# Side-chain changes in a minibinder against UspA

The target was the universal stress protein UspA from Halobacteria, or possibly one domain of it.

Target sequence: MQFLVGTDSVHTTAAICDYLERRATPEDDVSVIAAFPADDRVVRRDGQEALNVAPVRLATVGSVETDLREGEPAPVLLEAAAEVDADEIVVGSRGGTSGSDVGVGSTTRDLLEAASWPVVVVPIPELD

Starting binder sequence: SELKEKLAEGFLKAAGLEGNSELEKEARKFFMELLEAAAKAESREEVKEILREYFRKYPQYAELFGGDGERFIEATADWFYRKLR

Computed backbone of the complex, before any changes:
């Protein structure tokens, strides 16, 4: 299978990788995408740091590719999913830098409304 | 030891270093030494210090491995500690 992962934080990537370690096989491929707004050096750095977790945690899972892209998160993820012919999109229930205390993050809501692929939403534990 | 070798092979693949080059041999040694040191650590904090030391000493491998940021180190140290036990 080809998984497309969307992430914006180390915390989100770690949770998604914990899920994928139990689901993915060595024959599967994982593409991990982080989006950043133009001229936002902090979000760009946080995105790259988030991407770096995946090759480490999924080292025993087939192919792992990461890419850091400029743009709005949901459109970026949908475009990437089409590019790799994804079988499913995997995202967190909330973003790592989101100010939301409750509920599903806006990127995940946008994906659920727009995606023509299965979307898996992984619960993201809160940091203490 | 088999898990460490499998992880090191995965790291080489993710870094694009597969092949018979001197760079692959050097990177494999680095990954194995790091994994062996992490496996002997007695706490998550000790694994964090091991990662910081290795990244400081070998910055070229820190970039290949994907980072030396504190959040990355914390998440990676926790995972190494759990995975290698």

Everything said here about structures and binding comes from computational predictions, not measurements.

## F11V

F11V, in binder helix 1, was predicted to be neutral relative to the starting design, which remained the template (the best design so far). Phe11 had rested against target Val56 and Ala59. Valine reached only Val56, while binder Ala14 picked up target Pro55, so a smaller hydrophobic residue apparently sufficed.

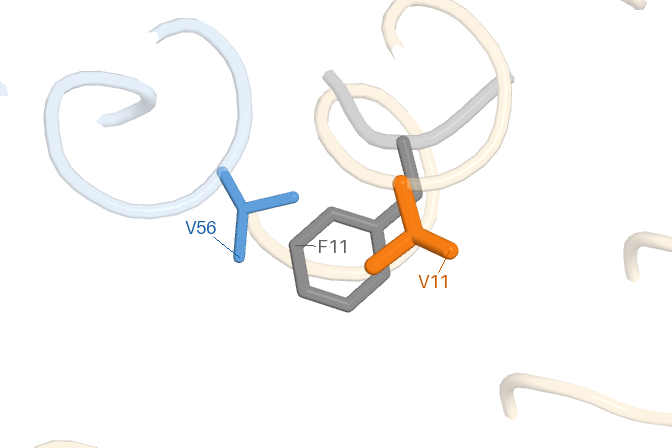
F11V beside target Val56, with the old binder laid onto the new pose, the old side chain gray, the new one orange and the target blue. Only one of the repeated predictions is pictured each time, with dashes for its possible hydrogen bonds; only those that persist from model to model count as bonds in the text.

## K6F

Predicted affinity was lower with K6F, also in helix 1. Lys6 had only grazed target Thr60. The variant could not be placed reliably on the target, so its contacts offered no explanation.

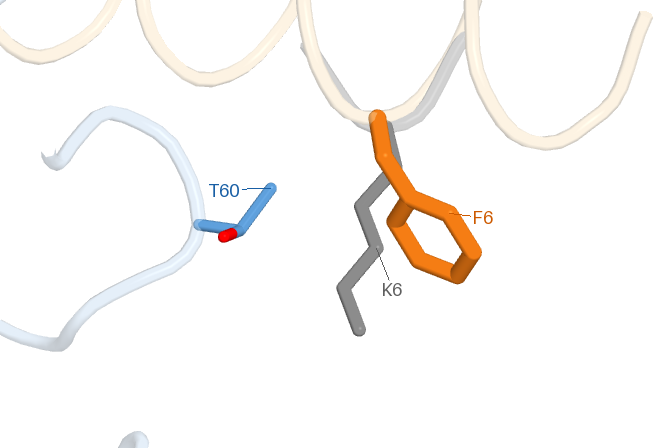
K6F near target Thr60, with the variant laid onto the earlier pose.

## F80I

F80I, in helix 5, was expected to enhance affinity greatly, and it became the template. Phe80 had leaned on target Val56, whereas isoleucine made no lasting target contact. The binder shifted, losing contacts that included its Phe65 against Val56. In exchange, binder Lys13 met target Pro55, hydrogen-bonded to the Val64 backbone and formed a salt bridge with Glu65. Removing the ring probably allowed a better overall fit.

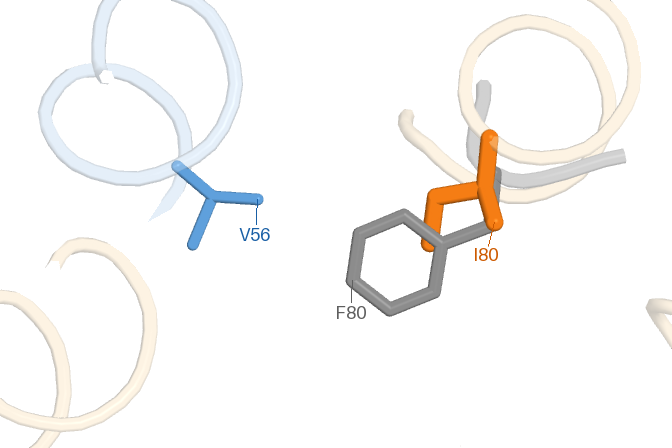
F80I beside target Val56.

## F72I

On the F80I template, the helix 5 change F72I was predicted to be deleterious. Phe72 had covered target Val53 and Val56, but isoleucine lay against Val10 and Glu49. Although other binder residues reached Val56 in the shifted pose, binder Lys13 lost its new partners. Hydrophobicity alone seemed insufficient at this position.

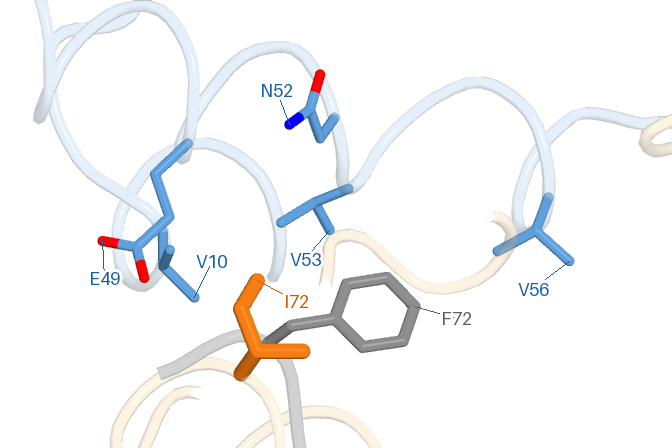
F72I among target Val10, Glu49, Asn52, Val53 and Val56.

## F72Q

Predicted affinity was much lower with F72Q. Glutamine gave up the ring's contacts with target Val53 and Val56 and merely brushed Val10. The binder moved, separating its Lys13 from target Pro55 and its Ala14 from target Asn52. A polar amide was probably a poor match for the valine surface.

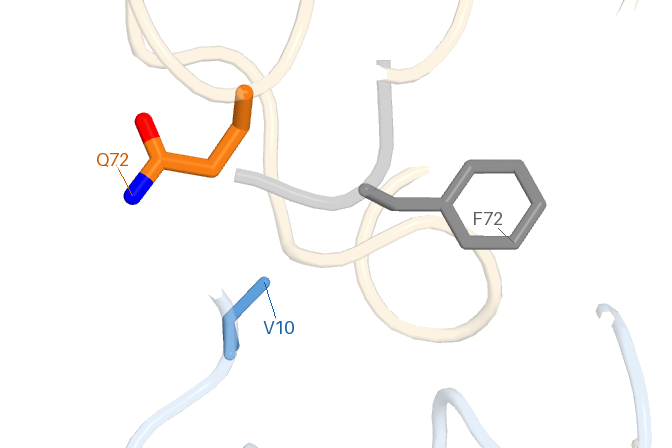
F72Q near target Val10, with the old binder laid onto the new pose.

## A14Y

A14Y, in binder helix 1, was predicted to destabilize the complex severely. Tyrosine touched target Asn52 and Pro55, just as alanine had. The losses appeared in helix 5, where binder Phe72 left target Val53 and binder Ala75 left both Val10 and Val53. The larger side chain may have acted as a wedge that kept that helix from seating.

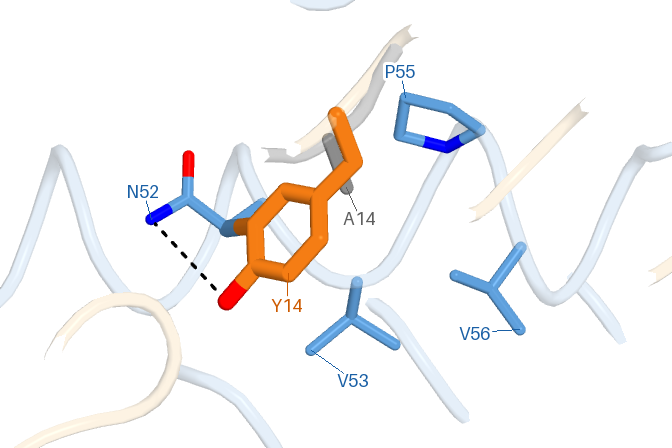
A14Y beside target Asn52, Val53, Pro55 and Val56.

## L3T and G66K

The variant combining L3T in helix 1 with G66K in a loop was inferior by the score. Binder position 3 skimmed target Thr60 with either side chain. Gly66 had scarcely reached target Glu49, while lysine lay against Gln48 and Glu49 without a salt bridge, and binder Ala75 lost target Val10. Replacing glycine may have strained the loop, but neither change was tested alone.

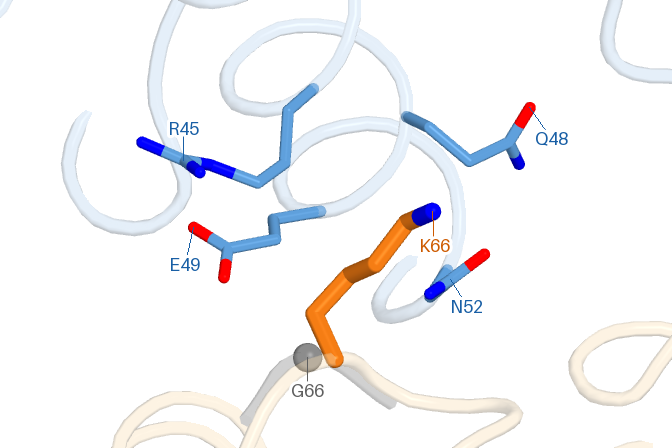
G66K among target Arg45, Gln48, Glu49 and Asn52.

## W79Q

W79Q, in helix 5, was expected to reduce affinity. Tryptophan had covered target Val56 and Arg57 and hydrogen-bonded to Glu21. Glutamine still touched Arg57 and bonded to the backbone of Val56 and Arg57, but no longer packed against Val56. Binder Arg82 also replaced Lys83 as the salt-bridge partner of target Glu21. The new polar contacts apparently could not make up for a broad aromatic face.

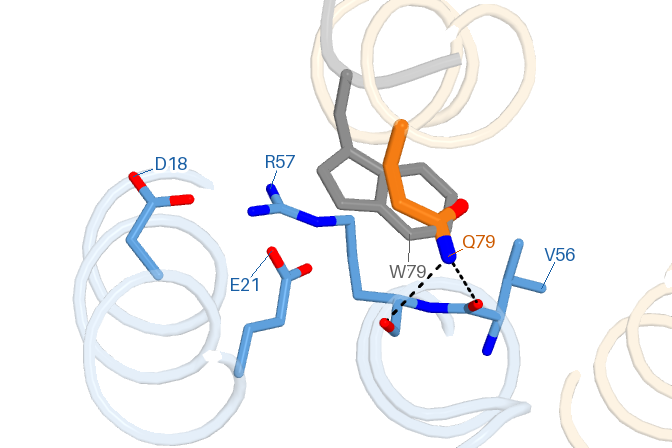
W79Q with target Asp18, Glu21, Val56 and Arg57.

## F72W and A75I

Together, F72W and A75I lowered predicted affinity. Trp72 kept target Val53 and added hydrogen bonds with Glu49 and Asn52, but let go of Val56. Ile75, a turn further along helix 5, traded target Val53 for target Ala14. Binder Lys13 lost its salt bridge to target Glu65. The combined bulk may have been excessive, though the two effects could not be separated.

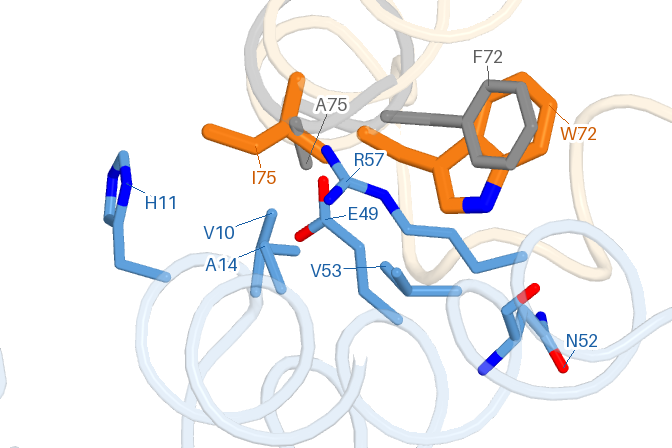
F72W and A75I among target residues including Val10, Ala14, Glu49, Asn52, Val53 and Arg57.

## F72L

F72L left predicted affinity about the same and was not carried forward. Leucine held target Val53 and exchanged Val56 for Asn52, while binder Thr76 took up Val56. Like phenylalanine, leucine is nonpolar and branches at the gamma carbon, which may have let it fit where beta-branched isoleucine had not.

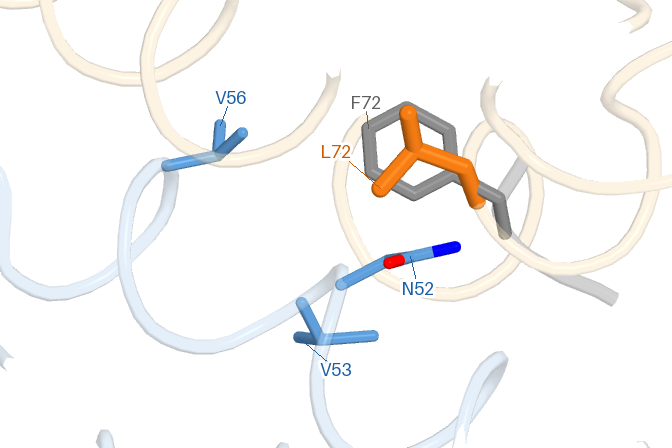
F72L beside target Asn52, Val53 and Val56.

## F72M

F72M was predicted to be strongly deleterious. Methionine settled on target Val10 in place of Val53 and Val56. As the pose shifted, binder Lys13 found the backbone of target Gly62 but lost Pro55, Val64 and Glu65. A flexible, unbranched chain seemed unable to hold the binder in register.

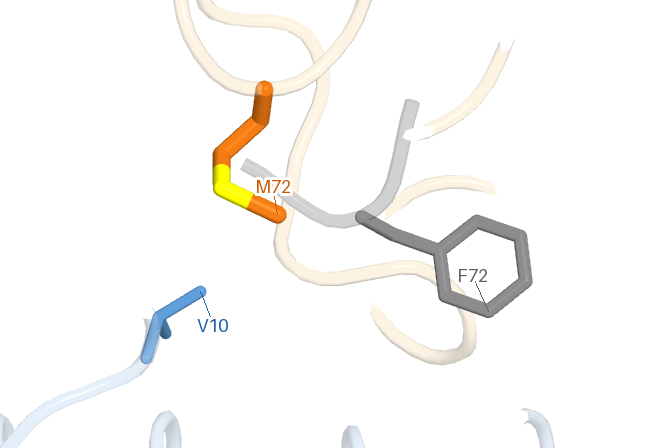
F72M near target Val10, with the old binder laid onto the new pose.

## R71P and A75G

R71P with A75G, both in helix 5, was predicted to stabilize the complex, and the pair joined F80I in the template. Arg71 had touched target Val10 and formed salt bridges with Asp46 and Glu49, whereas proline simply rested on Glu49. Gly75 shed alanine's contacts with target Val10 and Val53 but kept the backbone hydrogen bond to Arg57.

Binder Thr76 now reached target Val53 and Val56, although binder Phe72 lost Val53. The smaller residues may have let the helix settle in a way that outweighed the lost salt bridges, but neither could be credited alone.

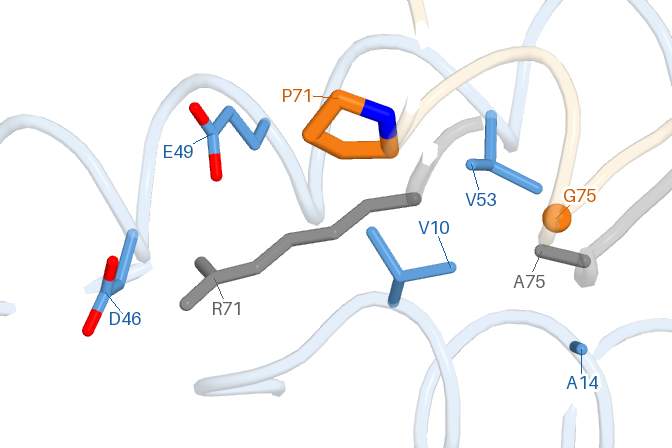
R71P and A75G with target Val10, Ala14, Asp46, Glu49 and Val53.

## F11Y and T76M

Against the new template, F11Y plus T76M was far inferior by the score. Tyr11 only skimmed target Val56, where phenylalanine had packed. Met76 kept threonine's partners, target Val53 and Val56, and added Arg57, while binder Phe72 lost target Asn52. Either the added hydroxyl or the longer chain could have disturbed the fit around Val56.

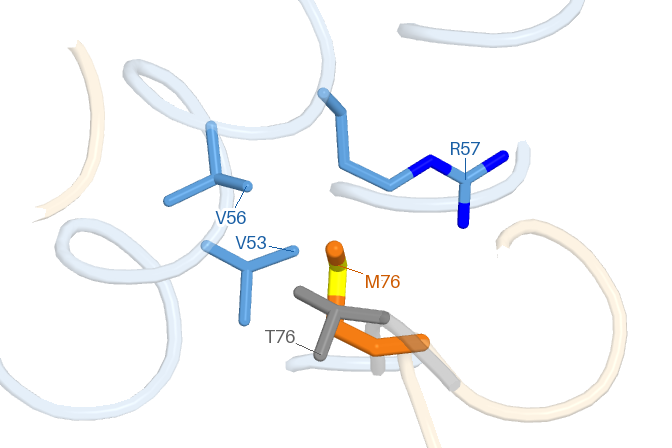
T76M beside target Val53, Val56 and Arg57.

## F65Y and R82F

Predicted affinity fell when F65Y in helix 4 was combined with R82F in helix 5. Tyr65 preserved the backbone hydrogen bond to target Asn52. Arg82 had paired with target Asp18 despite lying near the like-charged Arg57, and phenylalanine found no steady partner. The missing salt bridge was a plausible cause, though a cost from the tyrosine could not be excluded.

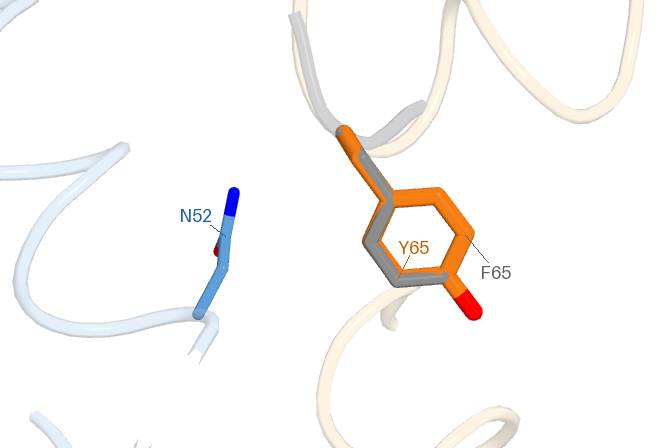
F65Y beside target Asn52.

## F72I alongside Pro71 and Gly75

Repeated on the template containing Pro71 and Gly75, F72I was expected to reduce affinity sharply. Isoleucine again went to target Val10, abandoning the ring's contacts with Asn52 and Val56. The binder shifted, and its Lys13, Pro71 and Thr76 lost target Pro55, Glu49 and Val53, respectively. This suggested that residue 72 helped position both contacting helices.

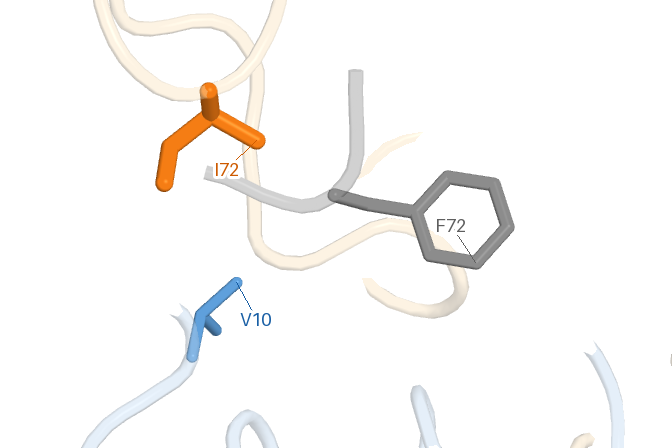
F72I near target Val10, with the old binder laid onto the new pose.

## W79F

W79F was predicted to be beneficial and entered the template. Phenylalanine kept tryptophan's packing against target Val56 and Arg57 but could not hydrogen-bond to Glu21. New salt bridges linked binder Asp78 to target Arg57 and binder Arg82 to target Glu21. Taken with W79Q, this implied that the ring mattered more than the hydrogen bond, and that a smaller ring may have left room for nearby charges to pair.

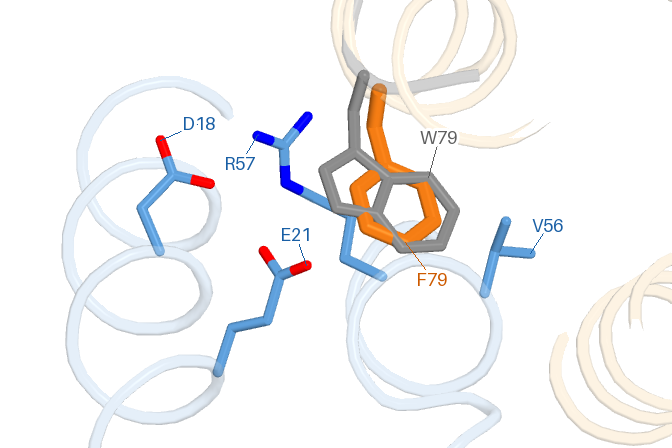
W79F with target Asp18, Glu21, Val56 and Arg57.

## D78S

The helix 5 change D78S made little difference to predicted affinity, so the template kept aspartate. Serine lost the salt bridge to target Arg57 and had no persistent contact of its own, while binder Lys13 gained packing against target Val64. That salt bridge therefore appeared dispensable.

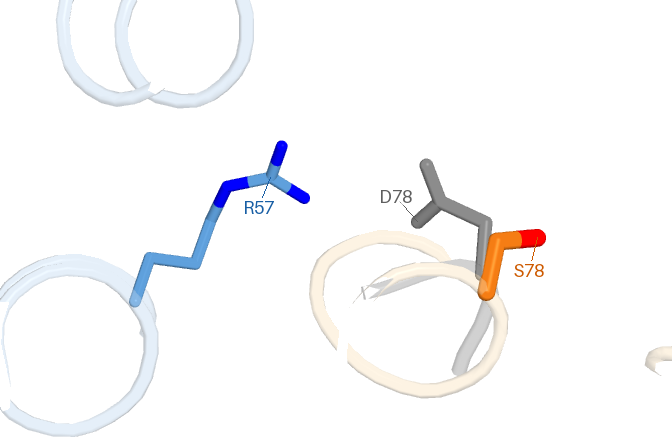
D78S beside target Arg57.

## D78W

With D78W, predicted affinity was lower. As with serine, the salt bridge to target Arg57 disappeared, the new residue found no steady partner, and binder Lys13 packed against target Val64. The contacts thus did not explain the different outcomes, although leaving a large hydrophobic ring exposed may have carried a cost.

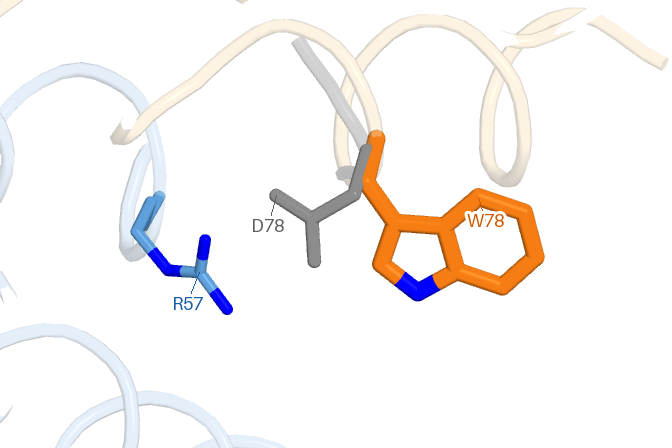
D78W beside target Arg57.

## F72K

F72K was predicted to destabilize the complex greatly. Lysine left target Asn52 and Val56 for Val10 and a salt bridge with Glu49. Binder Ala14, Pro71 and Thr76 lost target Pro55, Glu49 and Val53, respectively. The new charge pair apparently fell well short of replacing the packing that phenylalanine had supported.

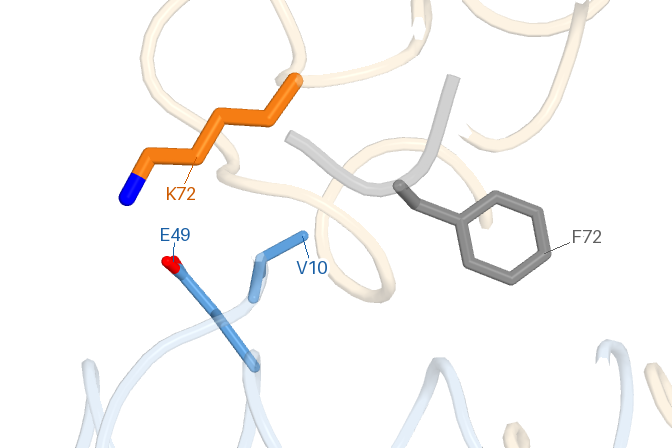
F72K near target Val10 and Glu49, with the old binder laid onto the new pose.

## The final design: R71P, A75G, W79F and F80I

The best design carried R71P, A75G, W79F and F80I. Its predicted affinity was much higher than that of the starting binder, and its interface was modelled with confidence.

Final binder sequence: SELKEKLAEGFLKAAGLEGNSELEKEARKFFMELLEAAAKAESREEVKEILREYFRKYPQYAELFGGDGEPFIEGTADFIYRKLR

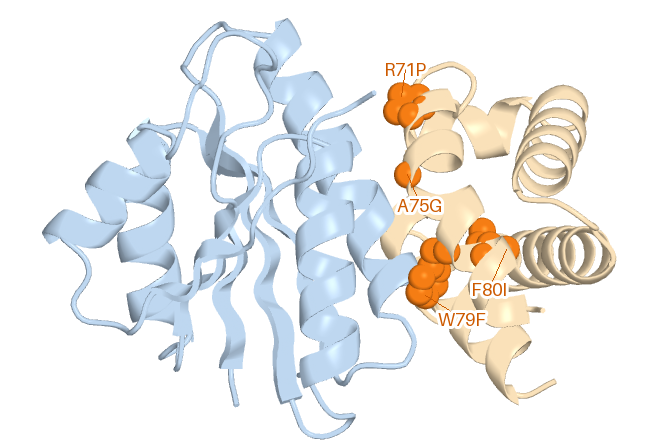
The whole final complex, with the target pale blue, the binder pale orange and side chains that differ from the start as orange spheres.

## What the predictions favored for UspA

The predictions favored a binder that laid closely fitting, largely nonpolar side chains over the target helix bearing Asn52, Val53, Pro55, Val56 and Arg57. Binder Phe11, Phe72, Thr76 and Phe79 converged on Val56. Position 72 was selective about shape, with only leucine matching phenylalanine. Position 79 did best with a compact aromatic ring, while position 11 tolerated valine in the starting design.

Around that core, less bulk was preferred: alanine over tyrosine at binder position 14, isoleucine over phenylalanine at 80, and Pro71 with Gly75 as a pair. Positive side chains met the acidic rim, with binder Lys13 pairing with target Glu65, binder Arg82 with target Asp18 and Glu21, and binder Lys83 with Glu21. Position 78 accepted either aspartate or serine.

The predictions argued against isoleucine, methionine, glutamine or lysine at binder position 72, glutamine at 79, and large aromatics at the peripheral positions 6 and 78. Adding a hydrogen bond or salt bridge did not raise predicted affinity when it came at the expense of the central packing by residues 72 and 79.